Edits to a helical minibinder against a bacterial DUF3788 domain-containing protein

The starting design is an 85-residue minibinder that lays its second and third helices against a bacterial DUF3788 domain-containing protein. All structures and outcomes here come from computational prediction, and none has been measured in an experiment.

Starting design: SPSEEAQEAAAKLIKKGVKEFKKLRKKVQKLPSGDQGEKLKGLFKQAGVLIEILVERAKKNPSSRPSVAARIASIVRLLRRAMSQ

Target: MEIRLLSEENVYPTNEVLEIILGESYVVFNEFIEIITNKNIGLGVEWRYYKDGKSWLCKVSLKKKTFFWLSVWDGYFKIGFYFAEKNSSEIENLDIANTIKEDFKVSKKIGKLIPLAISMNRKEQITDVLKIIEYKKNLK

Computed backbone of the complex, before any changes:
């Protein structure tokens, strides 16, 4: 089981904290955040401390629509989307890495939602996440 | 053997990095209360948790020692940079 970091409510995830934890993946994180917050995509980011999971997560949204949560781990960050079961077949058709689709197929439902998780440590992975963001942006 | 020599050298570097971390932490603990002091104390608390995880990894898996040593050295460099700001 991976060990949760950013667990102290009084230690905000500043750039200095994130760089130490993410290490070489910090540059991937910064590039990702710059891309999704750019005017072309326009997502907002907000760090929140979640007491039930005892960790800081970054909530990523546009207006009232939540796109995903981002968590920080030793040397990587994890992006968590949630989709309704009815969207499963369309996700299979996205031009994204098969490993993401395979993980999604075996993902356990939480209520009526299915988590789609991506562990990020390489810049090449950003393109796939952008495709998933675009898909979610077009959902009603 | 060369592999054992590399692992032993990495173990010495890990001990050196942990010692340097503790020296820096001691200086930060003496800082007066305030925005910068509390930021640095929080940063060192998070770095300490990560360093403990890395040290345990190196104990359980000696082949991980070189990467752990490099990671701890990198953390110490970042902490020094933060202290100088």
């Amino acid at each position: 089981m991976e060990i949760r970091l950013l667990s102290e409510e009084n230690v905000y995830p500043t750039n200095e904290v994130l760089e130490i934890i993410l290490g070489e993946s910090y540059v991937v994180f910064n590039e990702f955040i710059e891309i999704i917050t750019n005017k072309n995509i326009g997502l907002g980011v907000e760090w929140r401390y979640y007491k039930d999971g005892k960790s800081w997560l970054c909530k990523v949204s546009l207006k009232k629509k939540t796109f995903f949560w981002l968590s920080v781990w030793d040397g990587y960050f994890k992006i968590g989307f949630y989709f309704a079961e009815k969207n499963s077949s369309e996700i299979e058709n996205l031009d994204i890495a098969n490993t993401i689709k395979e993980d999604f197929k075996v993902s356990k439902k939480i209520g009526k939602l299915i988590p789609l998780a991506i562990s990020m440590n390489r810049k090449e992975q950003i393109t796939d996440v952008l495709k998933i963001i675009e898909y979610k942006k077009n959902l009603k | 053997s060369p592999s054992e020599e590399a692992q032993e050298a990495a173990a010495k570097l890990i001990k050196k990095g942990v010692k340097e971390f503790k020296k820096l932490r001691k200086k930060v603990q003496k800082l007066p209360s305030g925005d910068q002091g509390e930021k640095l104390k929080g940063l060192f608390k998070q770095a300490g948790v990560l360093i403990e995880i890395l040290v345990e990894r190196a104990k359980k898996n000696p082949s991980s020692r070189p990467s752990v040593a490099a990671r701890i050295a990198s953390i110490v460099r970042l902490l020094r940079r933060a202290m100088s700001q």

The interface centres on I20, in a short target helix, which is surrounded by binder residues L43, A47, L50, I75, L78 and L79. Binder Q46 rests against target V11 and V17, and binder I53 against target I3. Around these contacts, binder K45 forms a salt bridge with target E8, binder R81 with target E19, and binder R57 and R71 with target D74. Every edit is made in the binder, and each variant is compared with its parent, the best design up to that point.

K39R+K45Q, both in helix 2, ranks higher than the starting design and becomes the parent. Binder K39 has no stable partner, whereas R39 forms a salt bridge with target E16. Binder Q45 gives up the lysine's salt bridge to target E8, but hydrogen bonds to target E8 and N10 and packs against E8 and V11. This variant alone cannot say which edit helps.

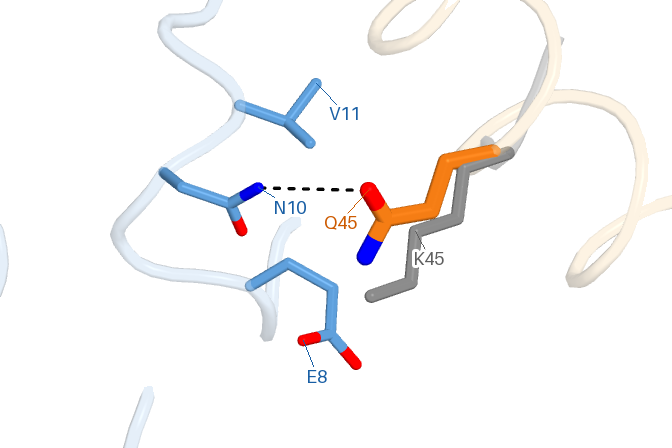
K45Q is shown with the old side chain in gray, the new one in orange and target E8, N10 and V11 in blue. These views use one predicted model apiece and draw its polar contacts as dashes; the text goes by what most predictions agree on, which may be fewer bonds.

L54K, in helix 2, is predicted to improve binding and is carried forward. The leucine only grazes target D74, while the lysine lies against it and forms a salt bridge. A long, positively charged side chain probably suits this acidic spot better than a purely nonpolar one.

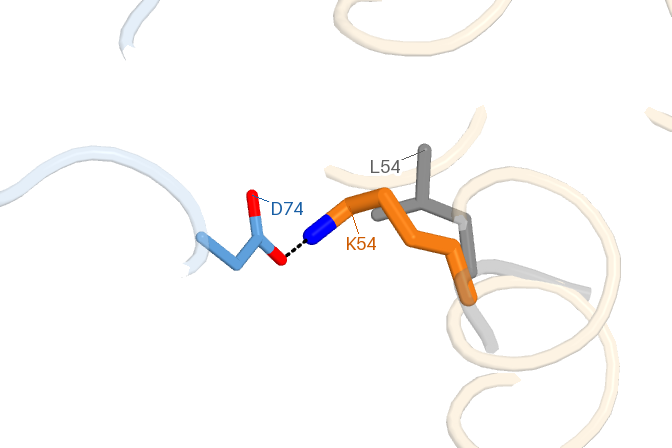
L54K is shown beside target D74.

F21Y+K60V is a poorer predicted binder and is dropped. Neither binder position, in helices 1 and 2 respectively, holds a contact with the target before or after editing, so the contacts do not explain the loss.

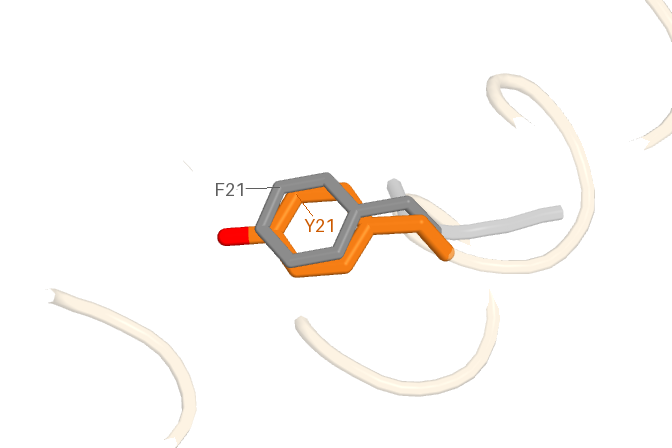
F21Y is shown with no target residue near enough to draw.

With R39Y+Q85R, predicted affinity falls, and the parent stays. Binder Y39 packs against and hydrogen bonds to target T14 and E16, but the salt bridge to E16 is gone. At the binder's C-terminus, R85 loses the glutamine's faint contact with target E16. Binder Q45 and Q46 also separate from target V11 and V17, respectively. The charge pair may be worth more than the tyrosine's contacts, although neither edit is tested alone.

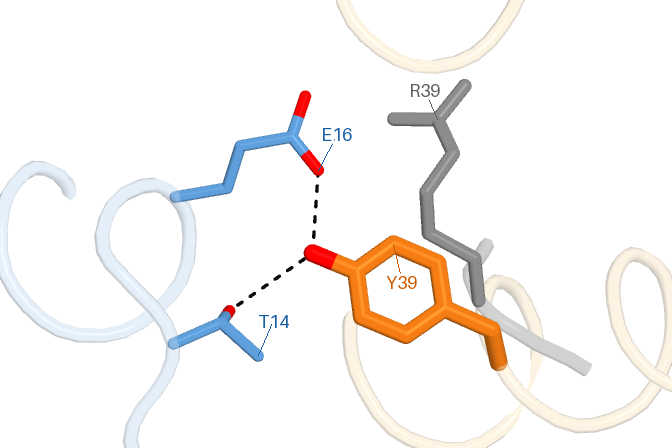
R39Y is shown with target T14 and E16.

A9E, in helix 1, ranks lower and is not kept. Neither the alanine nor the glutamate engages the target, leaving no explanation in the contacts.

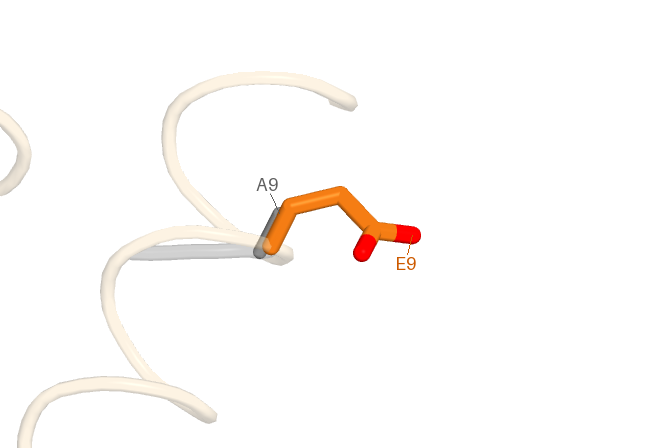
A9E is shown with no target residue within drawing range.

R71T, in helix 3, is predicted to impair binding and is set aside. Binder R71 hydrogen bonds to the backbone of target I20 and I21 while forming a salt bridge with target D74. Threonine, short and uncharged, does neither, and binder K54 also stops packing against target D74.

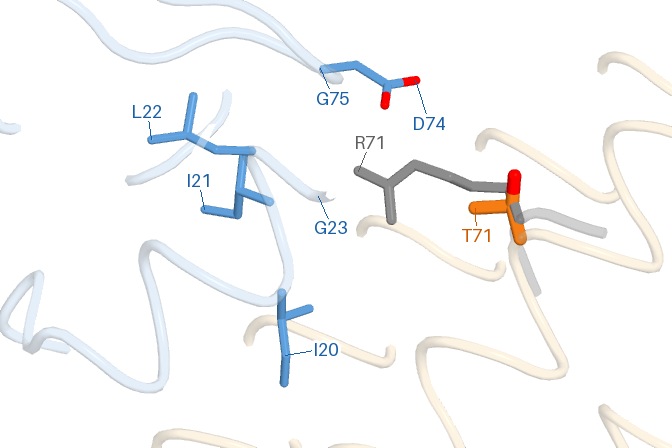
R71T is shown with target I20, I21, D74 and their neighbours.

R71V ranks far lower, so the arginine remains. Valine forfeits the same hydrogen bonds and salt bridge, and binder K54 again loses its packing against target D74. Together these single edits suggest that the site needs arginine's reach and its charged, hydrogen-donating tip. The contacts do not show why valine costs more than threonine.

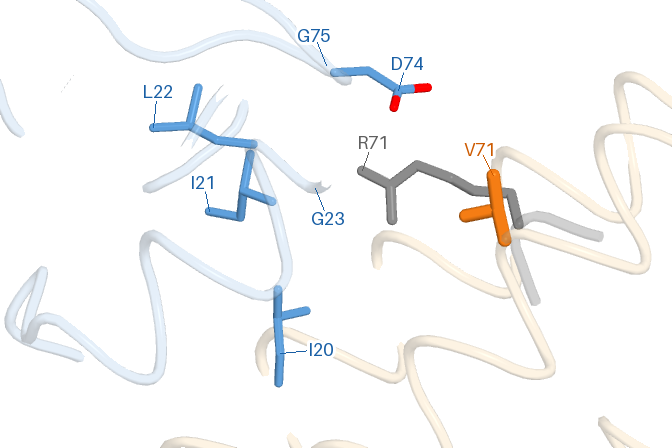
R71V is shown near target I20 to G23, D74 and G75.

L50Q+R71M is a much poorer predicted binder and is discarded. In helix 2, binder Q50 still meets target I20, adds packing against I21 and hydrogen bonds to D74. Binder M71 makes no lasting contact, and binder K54 no longer packs against target D74. Methionine is long but cannot supply arginine's polar interactions, a likely source of the loss, though L50Q may contribute.

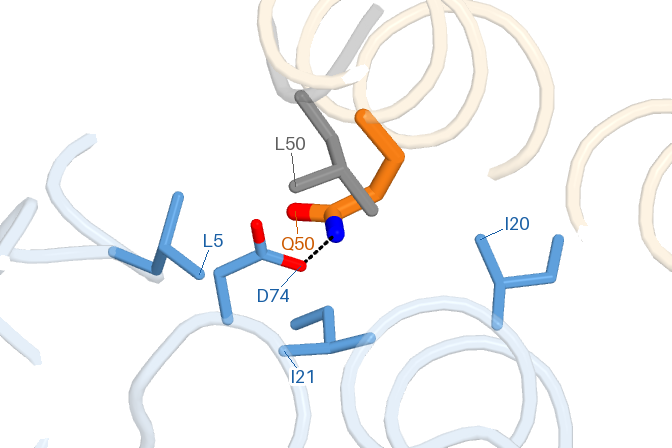
L50Q is shown among target L5, I20, I21 and D74.

Q46Y+I53A, both in helix 2, lowers predicted affinity and is not retained. In the parent, binder Q46 touches target L6, V17 and I21. The tyrosine keeps these contacts and adds packing and backbone hydrogen bonds with target E8 and V11, while binder A53 still reaches target I3. However, binder Q45, A47 and K54 lose their packing against target V11, I20 and D74, respectively. The bulky ring may gain contacts at its neighbours' expense, or the alanine may cover target I3 less well.

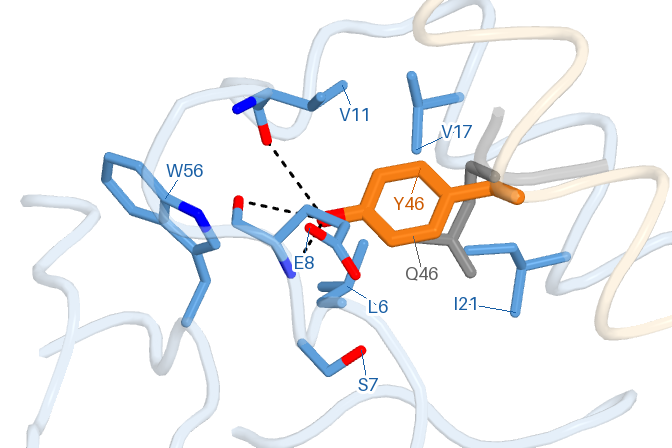
Q46Y is shown with target residues including L6, E8, V11, V17 and I21.

L43N, in helix 2, ranks lower, and the leucine is kept. It lies against target E16, V17 and I20, whereas asparagine hydrogen bonds to E16, keeps I20 and loses V17. Binder A47 and L79 also come away from target I20. The new hydrogen bond appears to be a poor exchange for nonpolar packing.

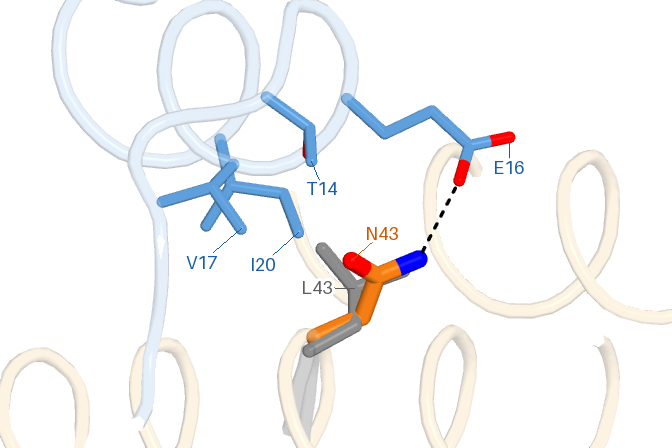
L43N is shown with target T14, E16, V17 and I20.

For R39L+A47L, predicted affinity falls sharply, and the parent is unchanged. Binder L39 loses the salt bridge to target E16 and merely brushes target N10, V11, Y12 and V17. Binder L47, in helix 2, meets target I20 as the alanine does. Nearby, binder L43 leaves target E16 and I20 for V11, binder Q45 loses target V11, and binder Q46 gains target E8. This pattern suggests a shifted binder, which could follow from the lost charge, the added bulk or both.

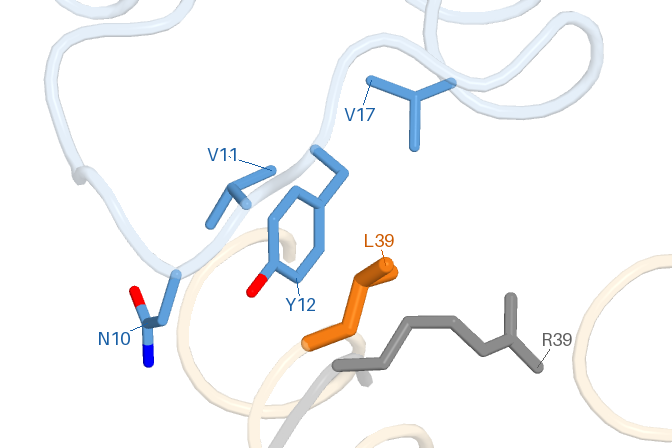
R39L is shown with target N10, V11, Y12 and V17, with the old binder superimposed on the new pose.

L13K+Q46A is a better predicted binder and becomes the new parent. Binder position 13, in helix 1, has no regular target contact with either side chain. Binder A46 retains target V17 but gives up L6 and I21, so the gain comes despite less contact at this position. A small side chain may let the helix settle more comfortably, but an indirect effect of L13K cannot be excluded.

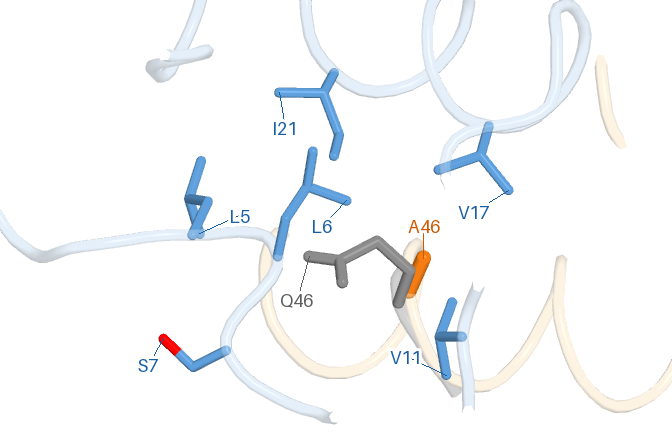
Q46A is shown with target residues including L6, V17 and I21.

L43Y+Q45R is predicted to impair binding severely and is dropped. Binder Y43 contacts target E16 and V17, as leucine does in this parent, and also I20. Binder R45 keeps the packing against target E8 and V11 but replaces the hydrogen bonds to E8 and N10 with a salt bridge to E8. Both side chains are larger and might crowd the interface, but the contacts do not account for so large a loss.

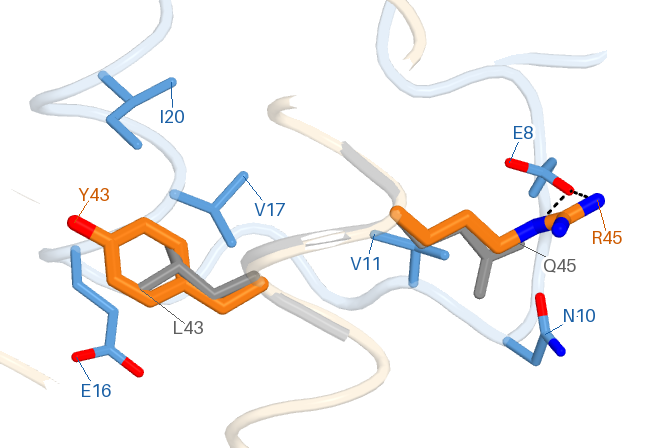
L43Y and Q45R are shown with target E8, N10, V11, E16, V17 and I20.

L79K+R81F, both in helix 3, ranks far lower and is not carried forward. The variant cannot be placed reliably on the target, so its contacts are unknown. In the parent, binder L79 covers target I20 and binder R81 pairs with target E19. Putting a charge beside the nonpolar residue and removing the acidic residue's partner could each be harmful.

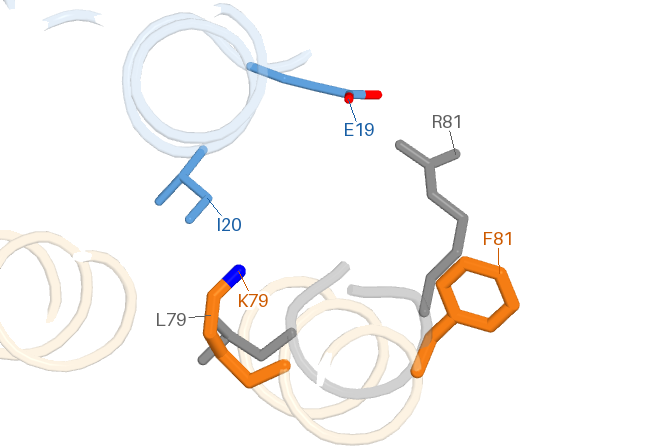
L79K and R81F are shown with target E19 and I20.

Q45K leaves predicted affinity essentially unchanged, and the parent keeps its glutamine. The restored lysine trades hydrogen bonds to target E8 and N10 for a salt bridge to E8, with packing against E8 and V11 intact. The two arrangements seem interchangeable, which points to K39R as the likelier source of the first variant's gain, although the background now differs.

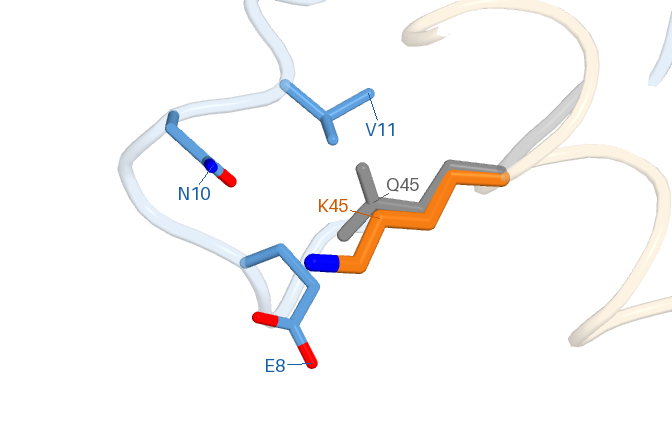
Q45K is shown beside target E8, N10 and V11.

R39K+R71P ranks lower, and both arginines stay. Binder K39 does not hold the salt bridge to target E16, suggesting that charge alone is insufficient for that contact. Binder P71 loses the links to target I20, I21 and D74, and the packing of binder K54 against target D74 goes too. Proline can also distort a helix, but these effects cannot be separated here.

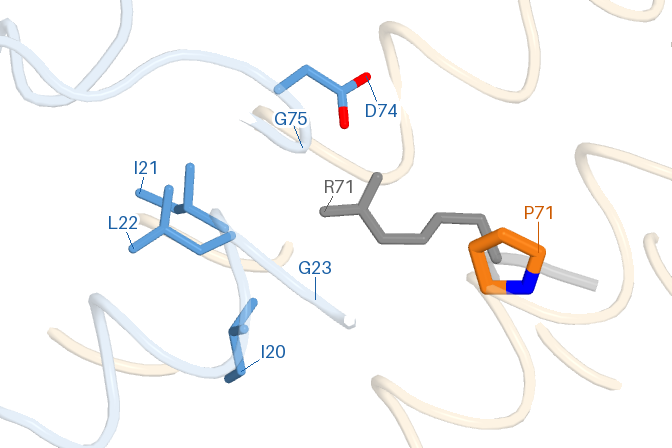
R71P is shown with target I20, I21, D74 and adjacent residues.

With L43F+R71V, predicted affinity falls steeply, and the variant is discarded. No dependable arrangement of the complex emerges. R71V alone causes a large loss in an earlier parent, so the result says little about whether phenylalanine could replace binder L43 against target E16 and V17.

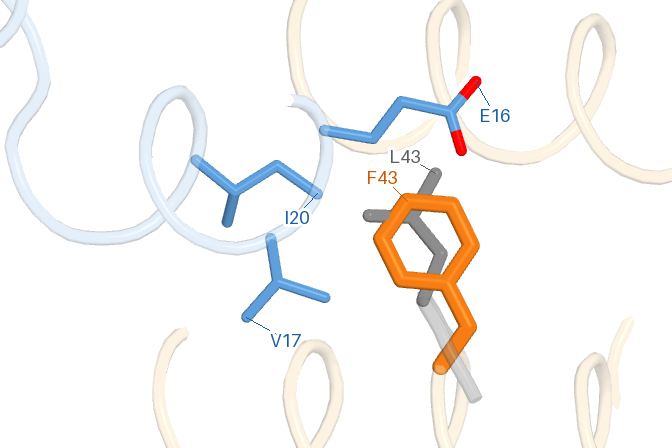
L43F is shown with target E16, V17 and I20.

L43E+R71K is a far poorer predicted binder, and the parent stands. Its position on the target is too uncertain for contacts to be assigned. Binder E43 would put a negative charge near target E16 and the nonpolar V17, while binder K71 keeps a positive charge but may not reproduce arginine's hydrogen bonds. Either edit could be responsible.

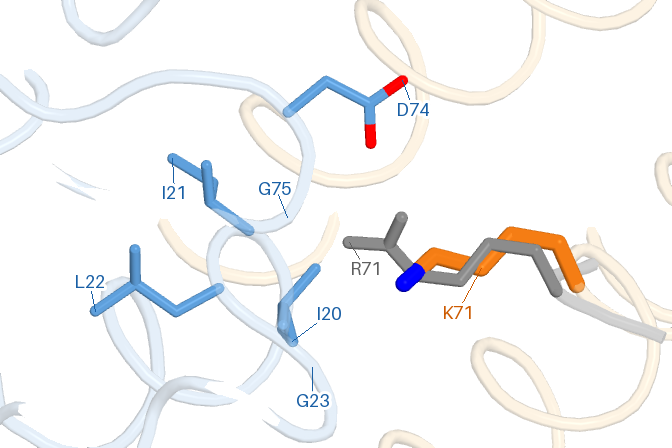
R71K is shown near target I20 to G23, D74 and G75.

The best design overall is L13K+K39R+K45Q+Q46A+L54K. It ranks far higher than the starting design, and its interface is predicted with confidence.

Final design: SPSEEAQEAAAKKIKKGVKEFKKLRKKVQKLPSGDQGERLKGLFQAAGVLIEIKVERAKKNPSSRPSVAARIASIVRLLRRAMSQ

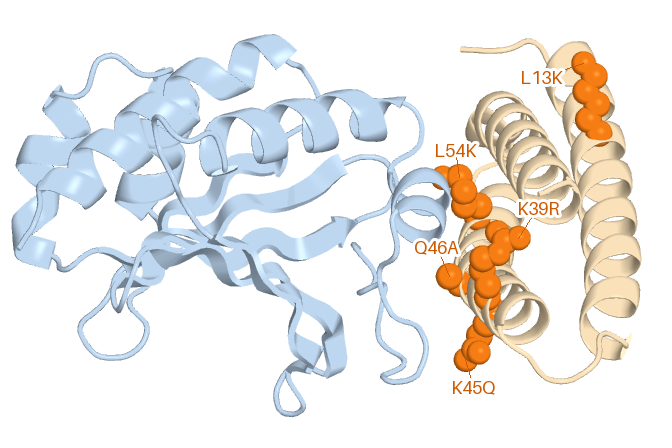
The final complex is shown with the target in pale blue, the binder in pale orange and side chains that differ from the start as orange spheres.

The predictions favor a binder that covers target V17 and I20 with nonpolar side chains and meets the surrounding acidic residues with positive ones. Binder L43, A46, L50, I75, L78 and L79 supply the central packing, with binder I53 against target I3. Single edits most clearly support leucine at binder position 43, lysine at 54 against target D74, and arginine at 71, which links target D74 with the backbone of I20 and I21. Arginines at binder positions 39 and 81, facing target E16 and E19, also appear favored, though the evidence comes from paired edits. Binder position 45 accepts glutamine or lysine opposite target E8.

The predictions disfavor replacing binder R71 or making binder position 43 polar. Less certainly, they argue against added bulk at binder positions 43, 46 and 47 and a charge at 79.